Interviewer: What is the target?

Designer: A serine/threonine protein kinase from Bacteroidota, though the sequence may be just one domain of it.

Interviewer: And the site? The binder is an 84-residue helical minibinder, and these are the sequences.

Target: MKKILKCAFVNLLIAMVGGFTSVYAQATGDSFATALKNKSANLVYIYSEAPGFAAEKGGKVEGVTVDVMRDFEAFLLDKYGITVQSTINKQHANNFTTYLSAVKRSSGGVFGLSNTTITEARKRAYTFSPSYISNIAMLLTHKDVPTLGSLQQIAEAFKGKTAITIKETTNEDEILKIKAKYMPALKIEYVNYFDEAMVKISNSTDYFTNVDFTYYLNALNTKKPVKRHPVGDNATEEFGIIMPKNSDWVEPFNEFLNEDYQTGSNYRKIIATHLGPNALQLLDAITLSK

Starting binder: MSEEEKELEEFLNFMTSFAKFLERVMETASDDEKEVLRLFLEDMLDSVLNSDDDEFLEFMLKYAGNPDALEEKYEEYRRKMRRQ

Designer: The binder lies along the target's greasy N-terminal stretch, including F9, L13, M16 and F20. It also meets a more polar helix running from F96 to R105, and its tail reaches the loop around N115. All structures and outcomes here are computed predictions, with no experimental check.

Interviewer: What's the binding verdict on L22M?

Designer: Favorable: stronger predicted binding. This position in the binder's first helix rests against target M16 with either side chain, so the contacts don't explain the gain. Flexible methionine may simply fit that greasy neighbor more comfortably. The swap is kept.

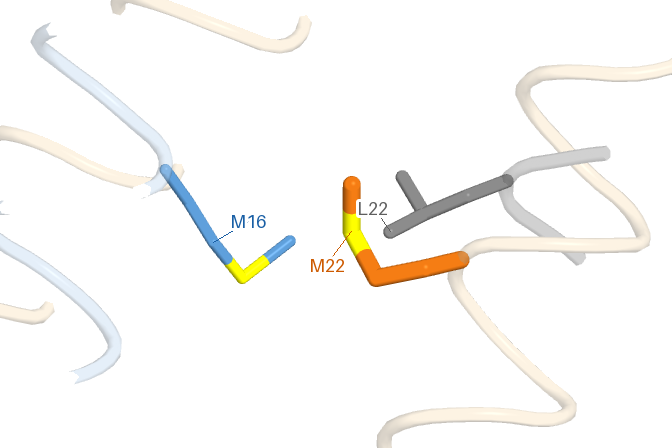
L22M beside target M16, with the old side chain gray, the new one orange and the target's residues blue. Here and below, any dashes link polar atoms that lie close in one sampled model; the discussion ignores those that don't recur across predictions.

Interviewer: Would the E35T variant bind less well than the best design so far?

Designer: Yes, less well, by prediction. From the binder's second helix, E35 hydrogen-bonds to target S22 and S101, touches T98 and forms a salt bridge with R105. Threonine is short and uncharged, and only grazes T98 and S101. Losing those polar links probably outweighs a new contact between binder R38 and target V17. E35 stays.

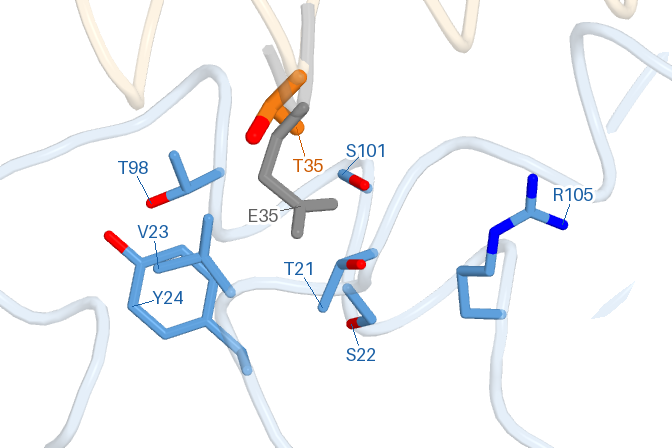
E35T with target S22, T98, S101 and R105.

Interviewer: Can you tell me whether F56Y damages the interface?

Designer: No, predicted binding likely holds. In the binder's third helix, either ring lies against target L5, K6 and F9. Binder V48 gains a backbone hydrogen bond to target K6, but the added hydroxyl brings no evident benefit, so F56 remains.

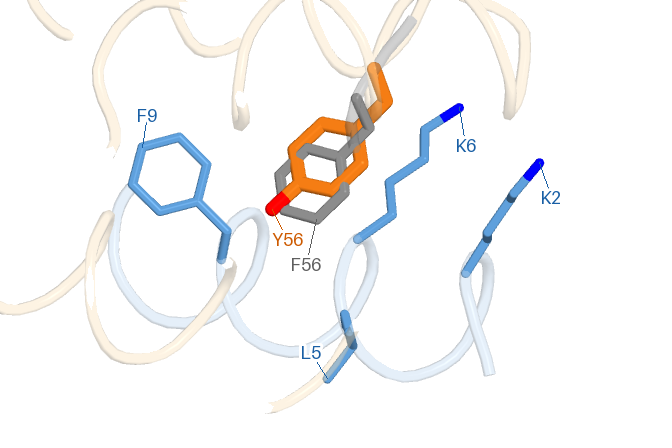
F56Y among target K2, L5, K6 and F9.

Interviewer: What's the verdict on L39M?

Designer: Favorable: the modelled binding is stronger. Leucine, in the second helix, touches target T97 and S101. Methionine keeps S101 and trades T97 for L100 and K104. Binder D43 also gains a salt bridge with K104, while binder R83 leaves target T169. The longer, unbranched chain seems to reach farther along the target helix. M39 is carried forward.

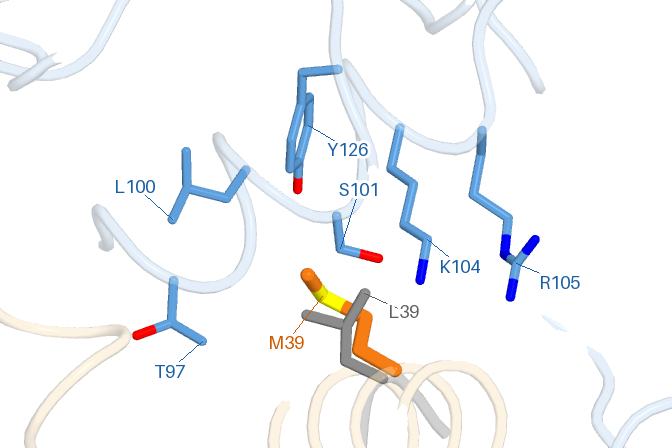
L39M near target T97, L100, S101 and K104.

Interviewer: Would E7D bind less well than the best design so far?

Designer: No, it's expected to bind about as well. E7, in the first helix, leans on target K2. Aspartate keeps the charge but is shorter, and only brushes K2 and L5. That suggests close contact here matters little. The design keeps E7.

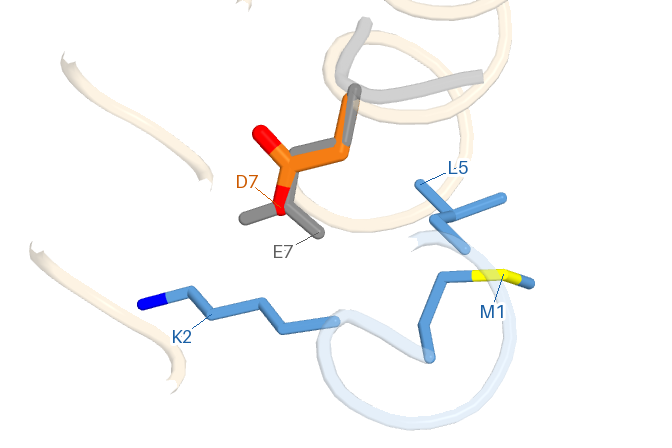
E7D near target M1, K2 and L5.

Interviewer: Does M39I damage the interface?

Designer: Yes, predicted binding likely suffers. Isoleucine gives up target L100 and K104 and sits against T97 and S101, much as leucine did. Binder D32 also loses its hydrogen bond to target N95. Since both branched residues fare worse than methionine, reach seems to matter beyond greasiness alone. M39 stays.

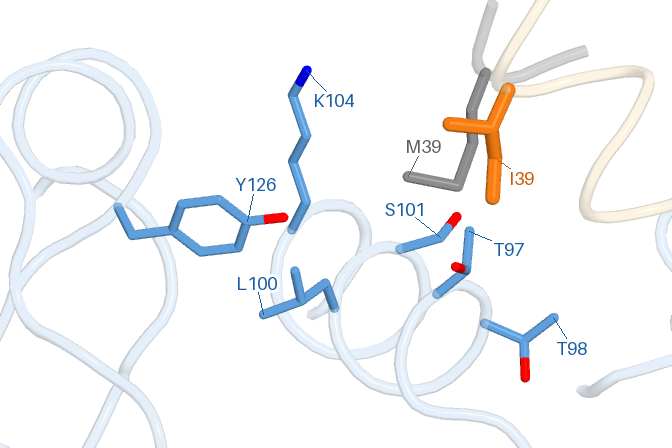
M39I with target T97, L100, S101 and K104.

Interviewer: What's the verdict on M39S together with M81Y?

Designer: Unfavorable: much weaker predicted binding. Little serine loses target L100 and S101 and scarcely reaches K104, and binder D43's salt bridge to K104 goes too. In the fourth helix, M81 touches target T97 and L100 and makes a backbone hydrogen bond to T97. The bulky tyrosine keeps only L100. Either swap could be responsible, and neither is kept.

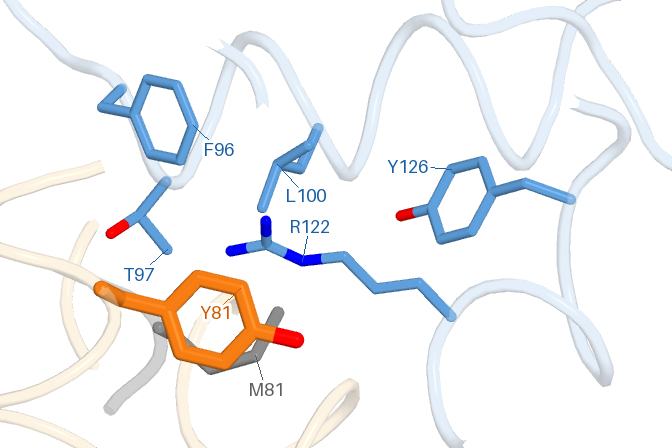
M81Y near target F96, T97 and L100.

Interviewer: Would a variant with R82S and R83A bind less well than the best design so far?

Designer: Yes, less well in the prediction. R82, ending the fourth helix, hardly meets target F96 and T97, and serine there gains a backbone hydrogen bond to T97. In the tail, alanine keeps R83's backbone bond to target R122 but loses the T170 contact and the salt bridge with E237. Binder E42 also loses its salt bridge to target K104. Removing positive charge near an acidic residue is a plausible cost, but the swaps can't be separated. Both arginines stay.

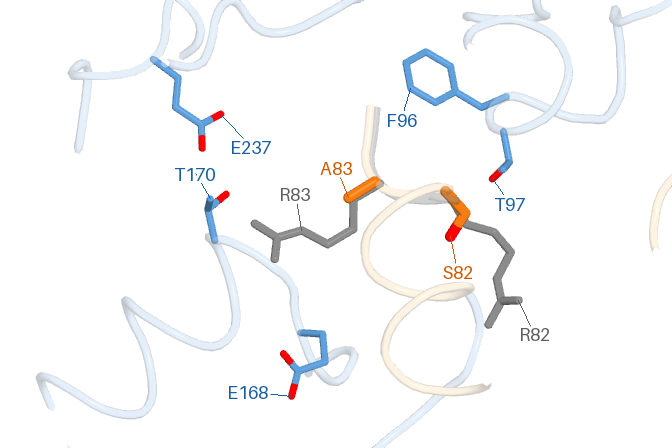
R82S and R83A with target F96, T97, E168, T170 and E237.

Interviewer: Can you tell me whether F14W harms the interface?

Designer: Yes, computed binding likely suffers. Both rings, on the first helix, meet target F9, and binder F11 even gains contact with it. The contacts don't account for the loss, though the larger ring might fit awkwardly. F14 is retained.

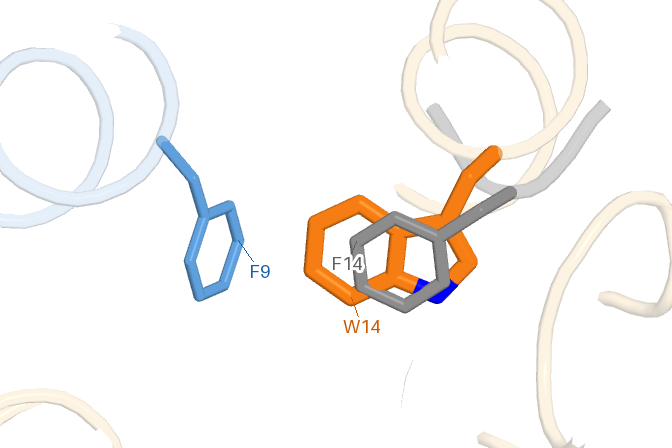
F14W beside target F9.

Interviewer: What's the verdict on K80A?

Designer: Unfavorable: weaker predicted binding. K80, in the fourth helix, only skims target R122, and alanine gains a backbone hydrogen bond to it. Elsewhere, though, binder D31, D32 and E35 lose their links to target V23, Y24 and S22 respectively, and binder E75 comes close to the like-charged target E168. The cost may therefore be indirect. K80 stays.

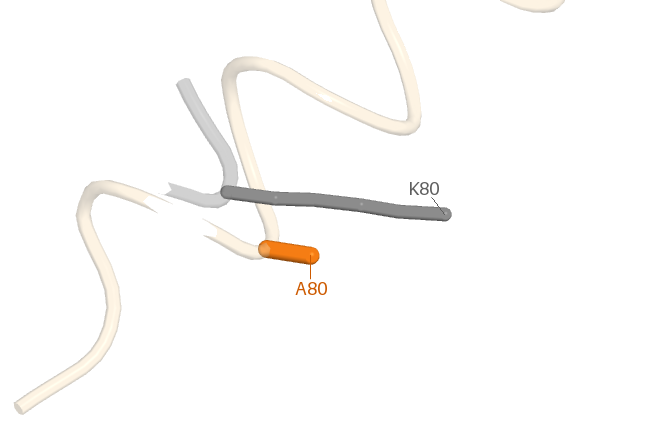
K80A, with no target residue close enough to be drawn.

Interviewer: Would D32E with M81R bind less well than the best design so far?

Designer: Yes, far less well, as modelled. D32, in the second helix, hydrogen-bonds to target Y24 and N95 and touches T98. The longer glutamate loses Y24. Arginine at 81 keeps the links to target T97 but loses greasy L100, while binder R83 lets go of target R122 and T170. Both regions are disturbed, so I can't blame one swap. Both are dropped.

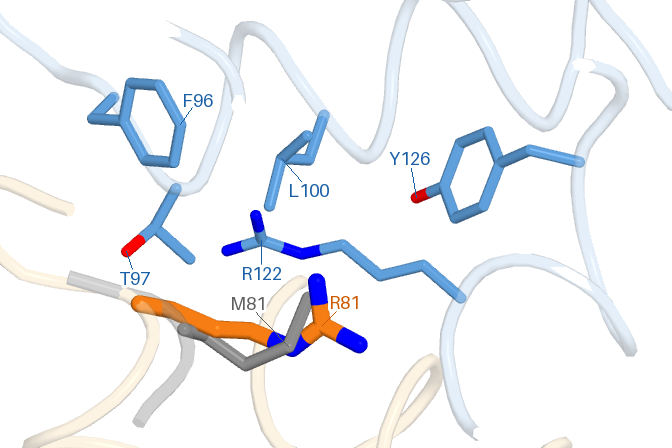
M81R near target F96, T97, L100 and R122.

Interviewer: Does E4F damage the interface?

Designer: No, binding is predicted to hold. Near the start of the first helix, either residue touches target M1. Trading an acid for an aromatic ring finds no new partner, which suggests a tolerant edge. E4 remains.

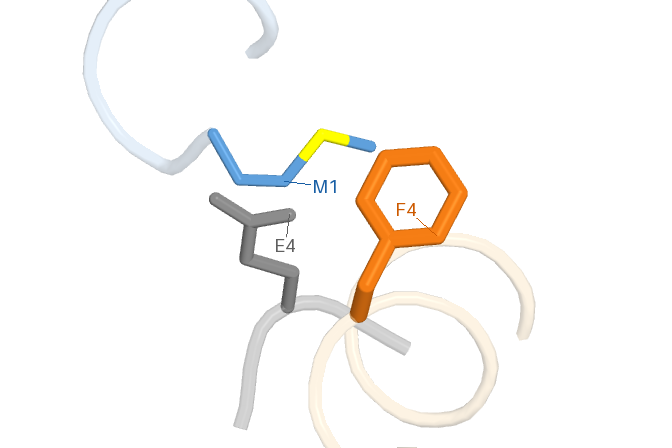
E4F beside target M1.

Interviewer: What's the verdict on M26Y?

Designer: Favorable: binding is expected to be stronger. This first-helix position meets target F20 before and after, and an aromatic ring may suit that aromatic partner better. Binder R38 also gains a hydrogen bond to F20's backbone and binder E35 picks up target T98, although binder M81 loses target L100. Y26 joins the best design so far.

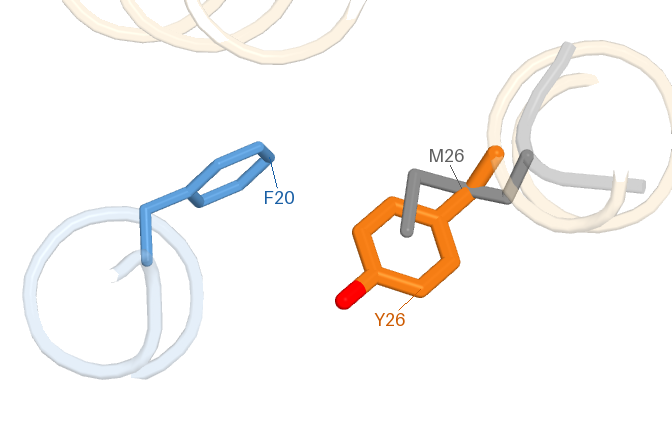
M26Y beside target F20.

Interviewer: Would V48S with Q84R bind less well than the best design so far?

Designer: No, it's predicted to bind better. V48, in the second helix, rests on target K6 and F9, whereas serine makes only glancing contacts there. At the binder's tip, Q84 touches target F96 and N115, hydrogen-bonds to S114 and N115, and makes backbone bonds to T117 and R122. Arginine keeps all that and adds a hydrogen bond to the backbone of target E49. Binder R38 loses its bond to target F20. Arginine's extra reach is a tempting explanation, but neither swap appears alone. Both are kept.

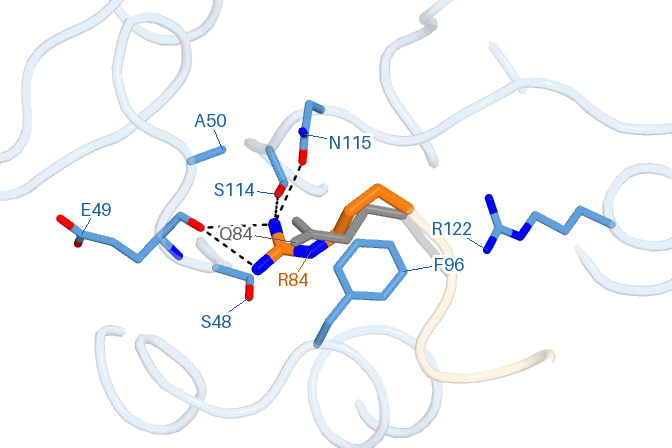
Q84R among target E49, F96, S114, N115 and R122.

Interviewer: Can you tell me whether R84Y damages the interface?

Designer: Yes, predicted binding likely suffers badly. The tail's tip abandons target E49, F96, S114, N115, T117 and R122. Tyrosine instead lies against T169, F194 and D212 and hydrogen-bonds to T170 and Y215, which apparently doesn't compensate. The original spot seems to suit a slender hydrogen-bonding chain, such as glutamine or arginine, better than a rigid ring. R84 stays.

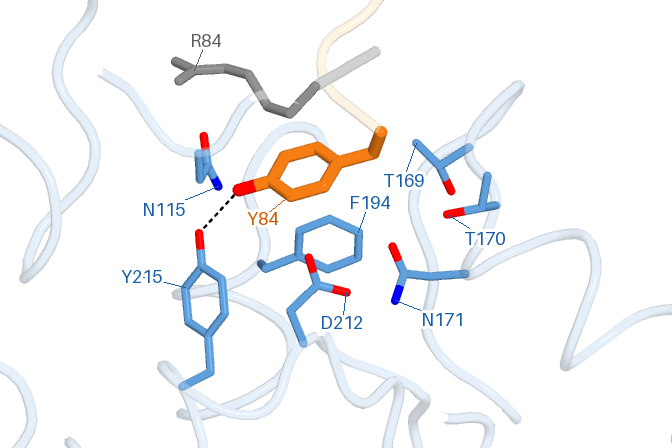
R84Y with target N115, T169, T170, F194, D212 and Y215.

Interviewer: Which design is best overall?

Designer: The one carrying L22M, M26Y, L39M, V48S and Q84R. It's predicted to bind far better than the starting design, and its modelled interface is confident.

Final binder: MSEEEKELEEFLNFMTSFAKFMERVYETASDDEKEVLRMFLEDMLDSSLNSDDDEFLEFMLKYAGNPDALEEKYEEYRRKMRRR

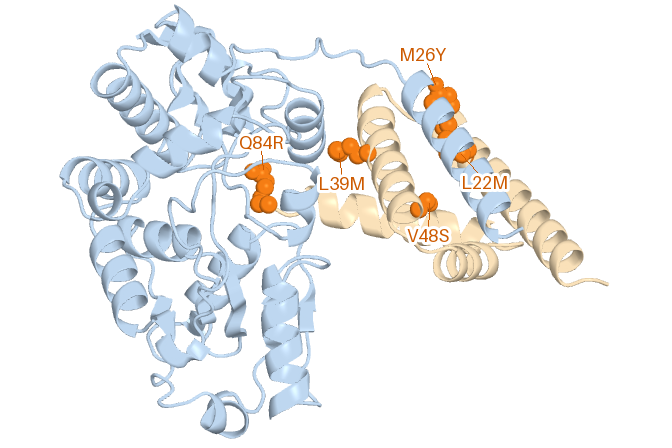
The whole final complex, with the target pale blue, the binder pale orange and side chains that differ from the start as orange spheres.

Interviewer: So what does this target want from a binder?

Designer: The predictions favor hydrophobic cover for its N-terminal stretch: binder F14, F18 and F56 around target F9, M22 against M16, and Y26 against F20. On the polar side, they favor the hydrogen bonds of binder D32 and E35, a long, unbranched M39 reaching target K104, and a tail anchored by R84 near target N115. M81 and R83 also look worth keeping, though they change only in paired swaps. Binder positions 4 and 7 tolerate the swaps tried, as does 56 with tyrosine.

The predictions argue against threonine at 35, branched residues at 39, tryptophan at 14, alanine at 80 and, especially, tyrosine at 84. They favor preserving the polar network, since even a swap at a position that hardly meets the target can disturb it.